Student: This site on shikimate kinase from Eubacteriales mixes greasy methionines and aromatic rings with charged lysine and glutamates. How can a nanobody cover the first kind while satisfying the second?

The target is: MNHIVLIGFMGCGKTSVGKRLAKRLDLTFVDTDEMIEQKMGMSVSDIFAGFGETYFRQLETEAIKELSETSSPCVISVGGGLPVQSQNKPYLRNMGKVIFLTATVDVLAERLETDTSRPMLQGGDLRKKIISLMEEREEAYREAADLEVDTSRQSFGKIIEKIVENLD

The starting nanobody is: QVQLQESGGGLVQPGGSLRLSCAASGSIDNFLLVGWYRQAPGKQRELVAAILPSDTPGYADSVKGRFTISRDNAKNTVYLQMNSLKPEDTAVYYCTANRGFNPDNYWGQGTQVTVSS

Modelled complex:
Amino acid sequence: MNHIVLIGFMGCGKTSVGKRLAKRLDLTFVDTDEMIEQKMGMSVSDIFAGFGETYFRQLETEAIKELSETSSPCVISVGGGLPVQSQNKPYLRNMGKVIFLTATVDVLAERLETDTSRPMLQGGDLRKKIISLMEEREEAYREAADLEVDTSRQSFGKIIEKIVENLD
Amino acid sequence: QVQLQESGGGLVQPGGSLRLSCAASGSIDNFLLVGWYRQAPGKQRELVAAILPSDTPGYADSVKGRFTISRDNAKNTVYLQMNSLKPEDTAVYYCTANRGFNPDNYWGQGTQVTVSS
């Protein structure tokens, strides 16, 4: 498959970069969290609260499985927890180019300060939760990725150019 | 392949109770979502309650504390106990079972619930 998959911590810019990249390459943009929300008729936050994390992870696996069977190339933004789950690794390996978008803790905290849509970040010190989750997930992101691109204090034009230059 | 048949709908006064049943023609153990949607006139279909493969229930905020979903896997049947019913609960209630995002969605014919004086 010739998909372009964006992975990374929440707030790293997967959606904004993904939409711009898709527009640049004349490809469809897909977001796995949006697929799930449309199927359930509920926000991700409400799914966590009502059904729990385990059920949400099952939905994520079904979403990435369906996309792995899609022949038309897409730019795909995946939820931050999706690459961490071992059951999703085979699908990610067969998708195409996997790009890890990185950002500093300070940048992530600024972007996420007022966002209540992220169940994994609710309750307690936001910065501590970001650091803890990044440390937990970093190895999985690097293992899955073909390319790392830093989004901290970079223009979208520069980020997109760096990605496009490395799609060979 | 799997057929779903709802029963138990009807007319009830505000504050009353109803129990909906959904009998499946085959196993529903490994479905991602087994549960109930409802659609009121002029409204979008909305998820009311669903039960995970682990038997953990989930509910829409509008029904939490009033509705209880359960299932009996030996009978391939899903139940929705509806208590403290309000006029706003008036809708056609559909049993549904989903294997995933592909169009293997199974739906019942629907059962009318009317909460009215």

Tutor: Each swap offers a clue, though all structures and binding outcomes here are computed estimates, with nothing measured. Numbering runs sequentially along each chain, not by an antibody scheme, and swaps are always in the binder.

Student: What happens to binding with P53A? This CDR2 proline has no steady target contact.

Tutor: Binding probably deteriorates, and no reliable bound arrangement emerges. Contacts don't explain this; proline's rigidity may shape the loop. The start remains the running best.

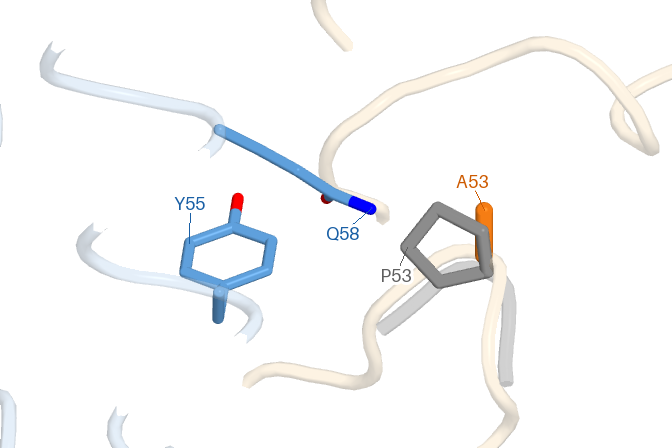
P53A is overlaid on the earlier pose near target Y55 and Q58, with the old side chain gray, the new orange and target residues blue. Dashes in these pictures mark polar contacts in a single prediction; only those that persist from model to model count as bonds in the text.

Student: Does L32E with G58L enhance affinity? L32 in CDR1 rests against target E62, and G58 in CDR2 grazes target F51.

Tutor: No, predicted affinity is greatly diminished, with no convincing placement. Charge repulsion or crowding could be responsible, but this design cannot separate the swaps.

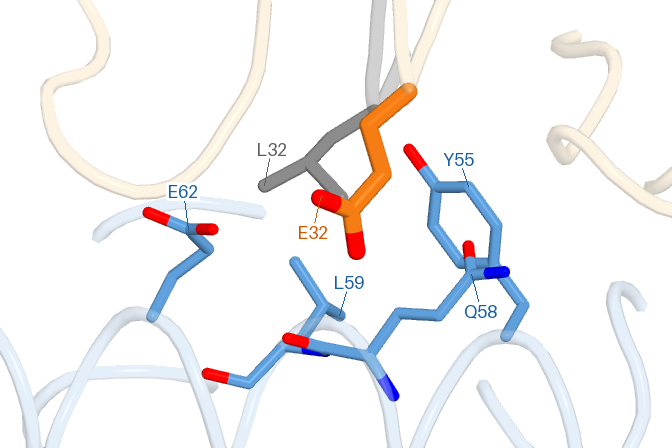
L32E is overlaid on the earlier pose beside target Y55, Q58, L59 and E62.

Student: How would you characterise the impact of N102S on the bound state? N102 in CDR3 makes a backbone hydrogen bond to target E66.

Tutor: The modelled bound state is stabilised, making this the running best. The S102 backbone bonds to target K39 instead, and binder T56 now meets target Y55. A smaller side chain may let the loop settle differently.

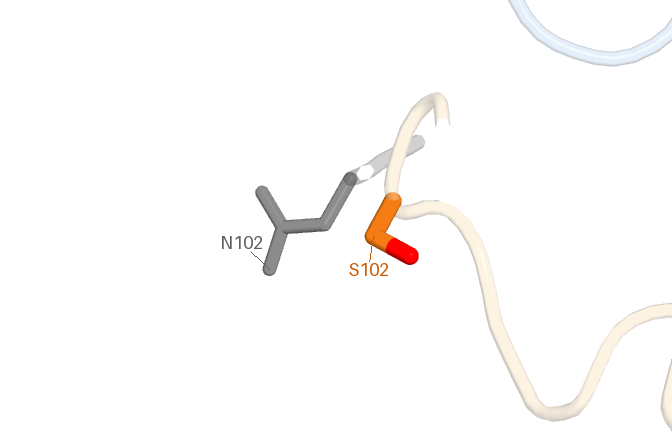
N102S is shown with the old binder overlaid on the new pose.

Student: What happens when that design carries G58L alone? The glycine now brushes target F51 and Y55.

Tutor: Binding probably deteriorates sharply, and the binder finds no dependable position. There may be too little room for leucine beside those rings.

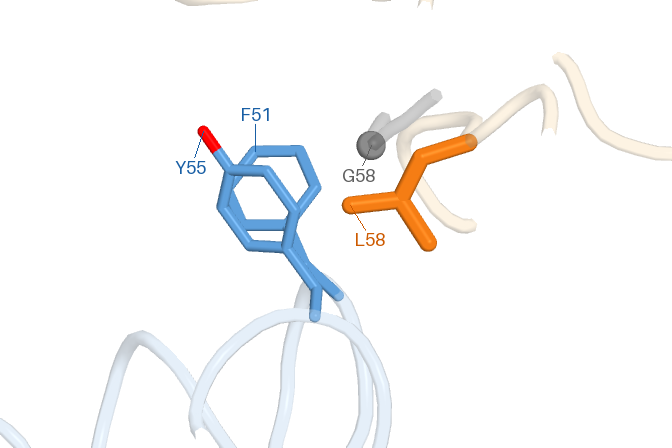
G58L is shown beside target F51 and Y55.

Student: Does T56A with N98S enhance affinity over the running best? T56 in CDR2 lies against target Y55 and Q58, and N98 in CDR3 against target K39.

Tutor: Yes, predicted affinity is enhanced, and both swaps carry forward. A56 only skims the same partners, while S98 keeps the K39 contact and adds a hydrogen bond. A hydroxyl suits lysine's ammonium group, though either swap could account for the gain.

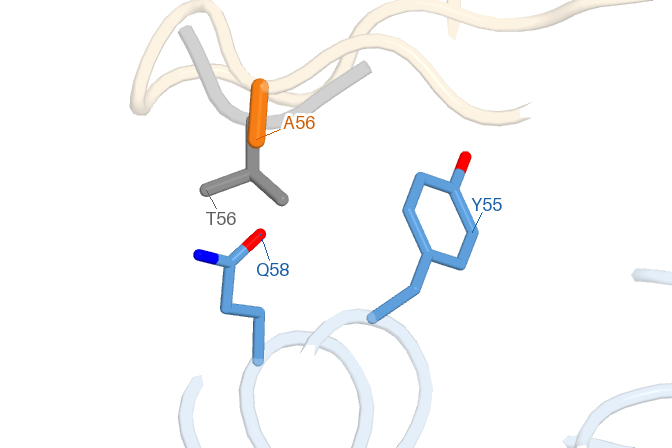
T56A is shown beside target Y55 and Q58.

Student: How do L32A and L52R together affect the bound state? L32 contacts target K39 and E62, while L52 in CDR2 nestles against target Y55, Q58 and L59.

Tutor: It is predicted to be strongly destabilised, with no trustworthy arrangement. Alanine may remove useful packing, and arginine may put charge on a largely greasy patch. Their separate effects are unknown.

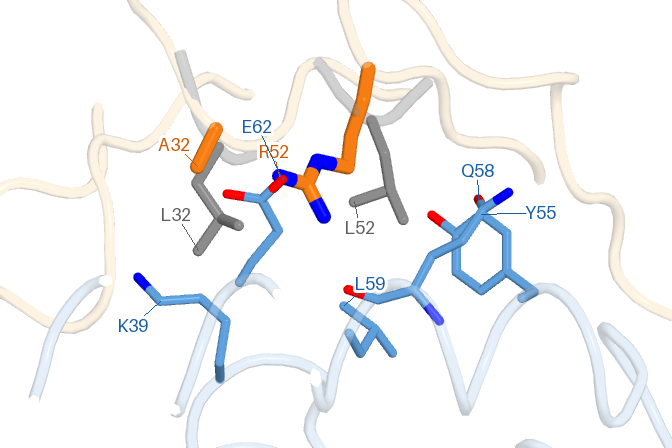
L52R and L32A are overlaid on the earlier pose near target K39, Y55, Q58, L59 and E62.

Student: What happens with L52F, which puts a ring against that same patch?

Tutor: Binding probably deteriorates. F52 keeps leucine's partners and reaches target E62, while binder A60 and D61 pick up target F51 and G50, respectively. However, binder L33 and Y37 lose target M40. The ring may shift the binder, so added contacts need not mean a better fit.

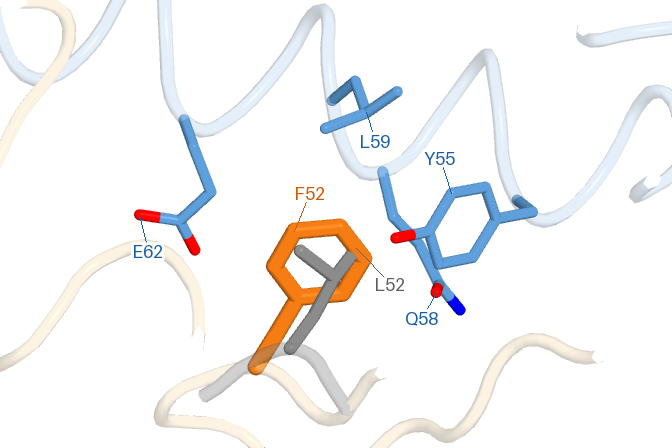
L52F is shown with target Y55, Q58, L59 and E62.

Student: Does G58L with G100L enhance affinity? G58 lightly touches target F51 and Y55, and the backbone of G100 in CDR3 hydrogen-bonds to target K39.

Tutor: No, expected affinity is greatly diminished, and the placement is uncertain. G58L is already damaging alone, so this says little about G100L.

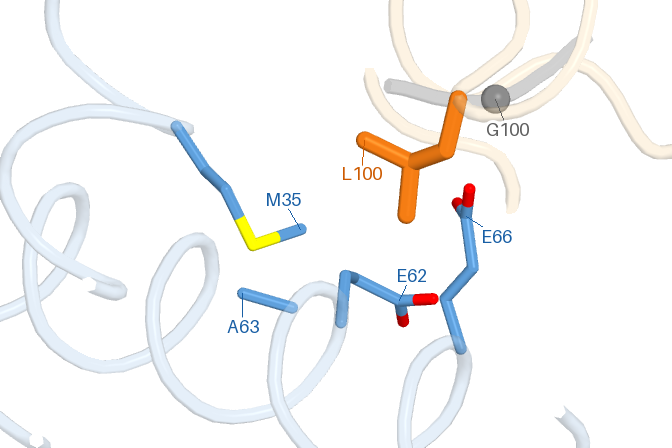
G100L is overlaid on the earlier pose near target M35, E62, A63 and E66.

Student: How would you characterise L32E by itself, replacing the leucine against target K39 and E62?

Tutor: The modelled bound state is strongly destabilised, with no credible pose. Glutamate could in principle pair with K39, but lost packing and repulsion from E62 plausibly outweigh that.

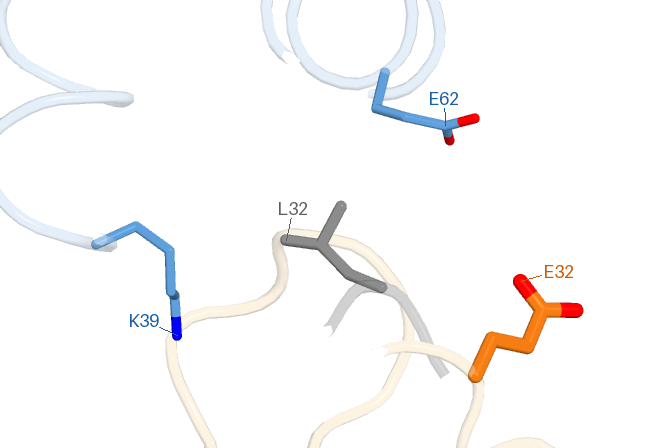
L32E is overlaid on the earlier pose beside target K39 and E62.

Student: What happens with G58N, which adds an amide where glycine skims target F51 and Y55?

Tutor: Binding probably deteriorates. N58 leans on target Y55 and hydrogen-bonds to target Q58. Binder L33 replaces L32 against target K39, and binder K64 loses its bond to the target G50 backbone. Making room for a side chain seems to disturb the surrounding fit.

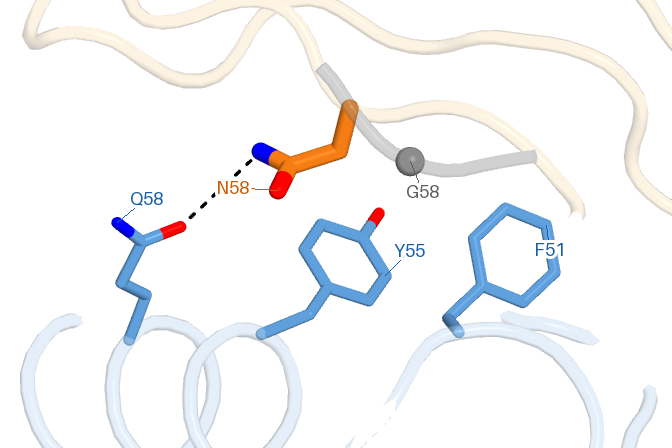
G58N is shown with target F51, Y55 and Q58.

Student: Does G58D, placing an acid beside those same rings, enhance affinity?

Tutor: No, computed affinity is greatly diminished, and no reliable complex emerges. Leucine, asparagine and aspartate all fare worse than glycine, suggesting a limit on space or backbone shape. Burying a charge may add to the cost.

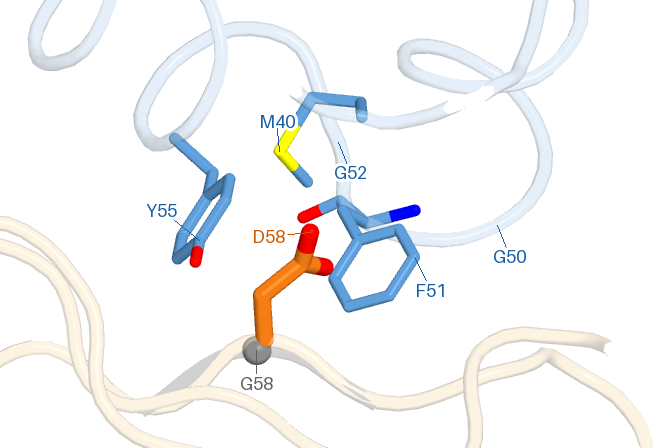
G58D is overlaid on the earlier pose near target M40, G50, F51, G52 and Y55.

Student: How does F101G affect the bound state? This CDR3 phenylalanine sits among target M35, I36, K39, E62, A63 and E66, and its backbone bonds to E66.

Tutor: The predicted bound state is destabilised. G101 merely brushes target Q38 and K39. Binder S98 and G100 lose their hydrogen bonds to K39, and binder K64 its bond to target G50. The ring probably anchors the loop between the target's helices.

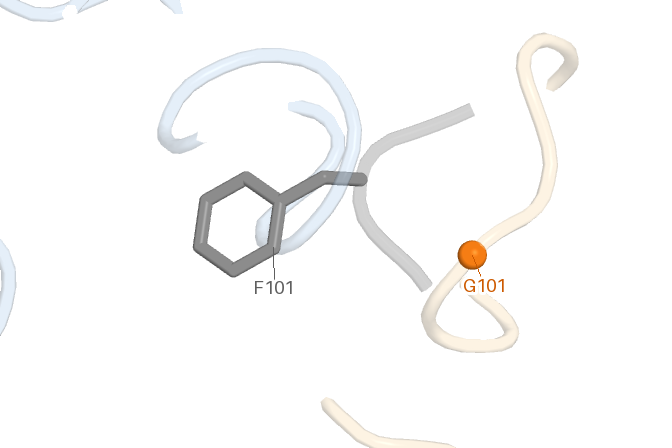
F101G is shown with the old binder overlaid on the new pose.

Student: What happens with P103S? This CDR3 proline makes only glancing contact with target K39.

Tutor: Binding probably improves, giving a new running best. The S103 backbone bonds to K39, while binder S102 trades its own K39 bond for one to target E66. Binder L33 and Y37 lose target M40. Removing proline's constraint may let the loop arrange its polar groups well enough to compensate.

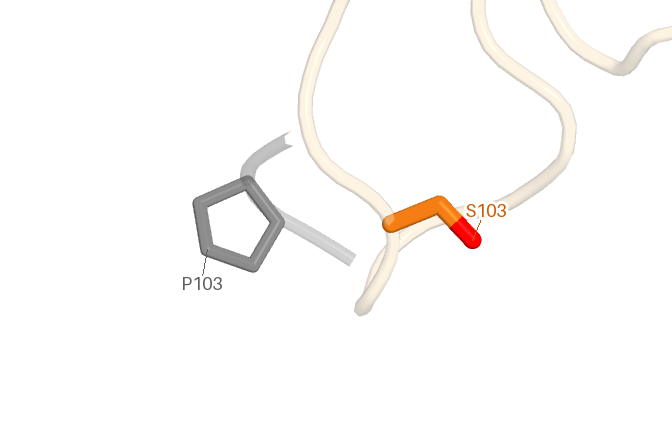
P103S is shown with the old binder overlaid on the new pose.

Student: Does G100S enhance affinity over that design? The glycine's backbone bonds to target K39.

Tutor: Yes, predicted affinity is enhanced, and the swap is kept. S100 makes the same bond, so contacts don't explain the gain. Serine may make the loop less floppy.

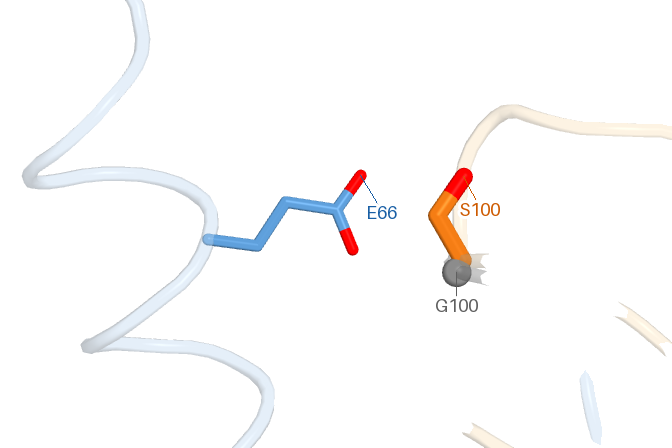
G100S is shown beside target E66.

Student: How would you characterise L52F with S103Y? L52 still lies against target Y55, Q58 and L59, and the S103 backbone bonds to target K39.

Tutor: The modelled bound state is destabilised. Y103 keeps the backbone bond, F52 adds target E62, and binder A60 meets target F51. L52F is unfavourable alone and may be the cause again, but the tyrosine's effect is not isolated.

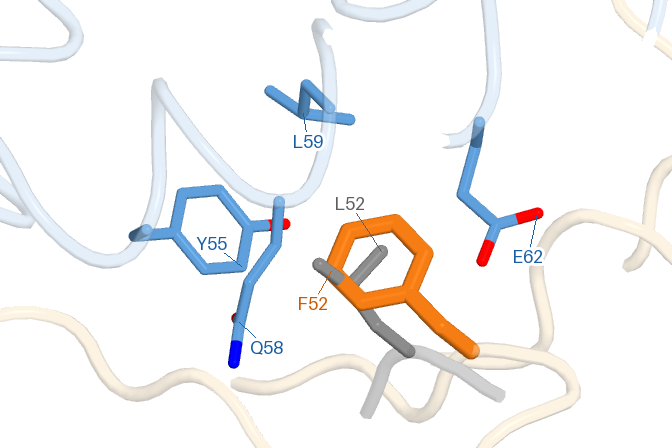
L52F is shown beside target Y55, Q58, L59 and E62.

Student: Which design comes out best overall?

Tutor: The one carrying T56A, N98S, G100S, N102S and P103S. It is predicted to bind far better than the start, with a confidently modelled interface.

Its sequence is: QVQLQESGGGLVQPGGSLRLSCAASGSIDNFLLVGWYRQAPGKQRELVAAILPSDAPGYADSVKGRFTISRDNAKNTVYLQMNSLKPEDTAVYYCTASRSFSSDNYWGQGTQVTVSS

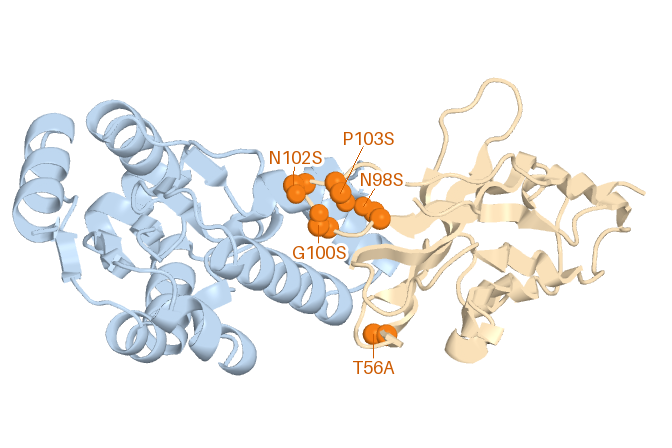
The whole final complex shows the target in pale blue and the binder in pale orange, with side chains that differ from the start as orange spheres.

Student: So what does this target want from a binder?

Tutor: The predictions favour hydrophobic anchors alongside small polar residues. In the binder, that means aromatic F101 between the helices, L52 against target Y55, Q58 and L59, and L32 against target K39 and E62. Framework L47 also covers target M40 and F51, though no swap tests it.

In CDR3, they favour serines at 98, 100, 102 and 103. Binder S98, N105 and the backbones of S100 and S103 hydrogen-bond to target K39, while S102 and the F101 backbone engage target E66. The support for S98 is shared with A56, since they arrive together.

They also favour keeping binder G58 and P53, which ends up against target E62. The changes to avoid are a side chain at 58, an acid at 32, extra bulk at 52 and loss of the ring at 101.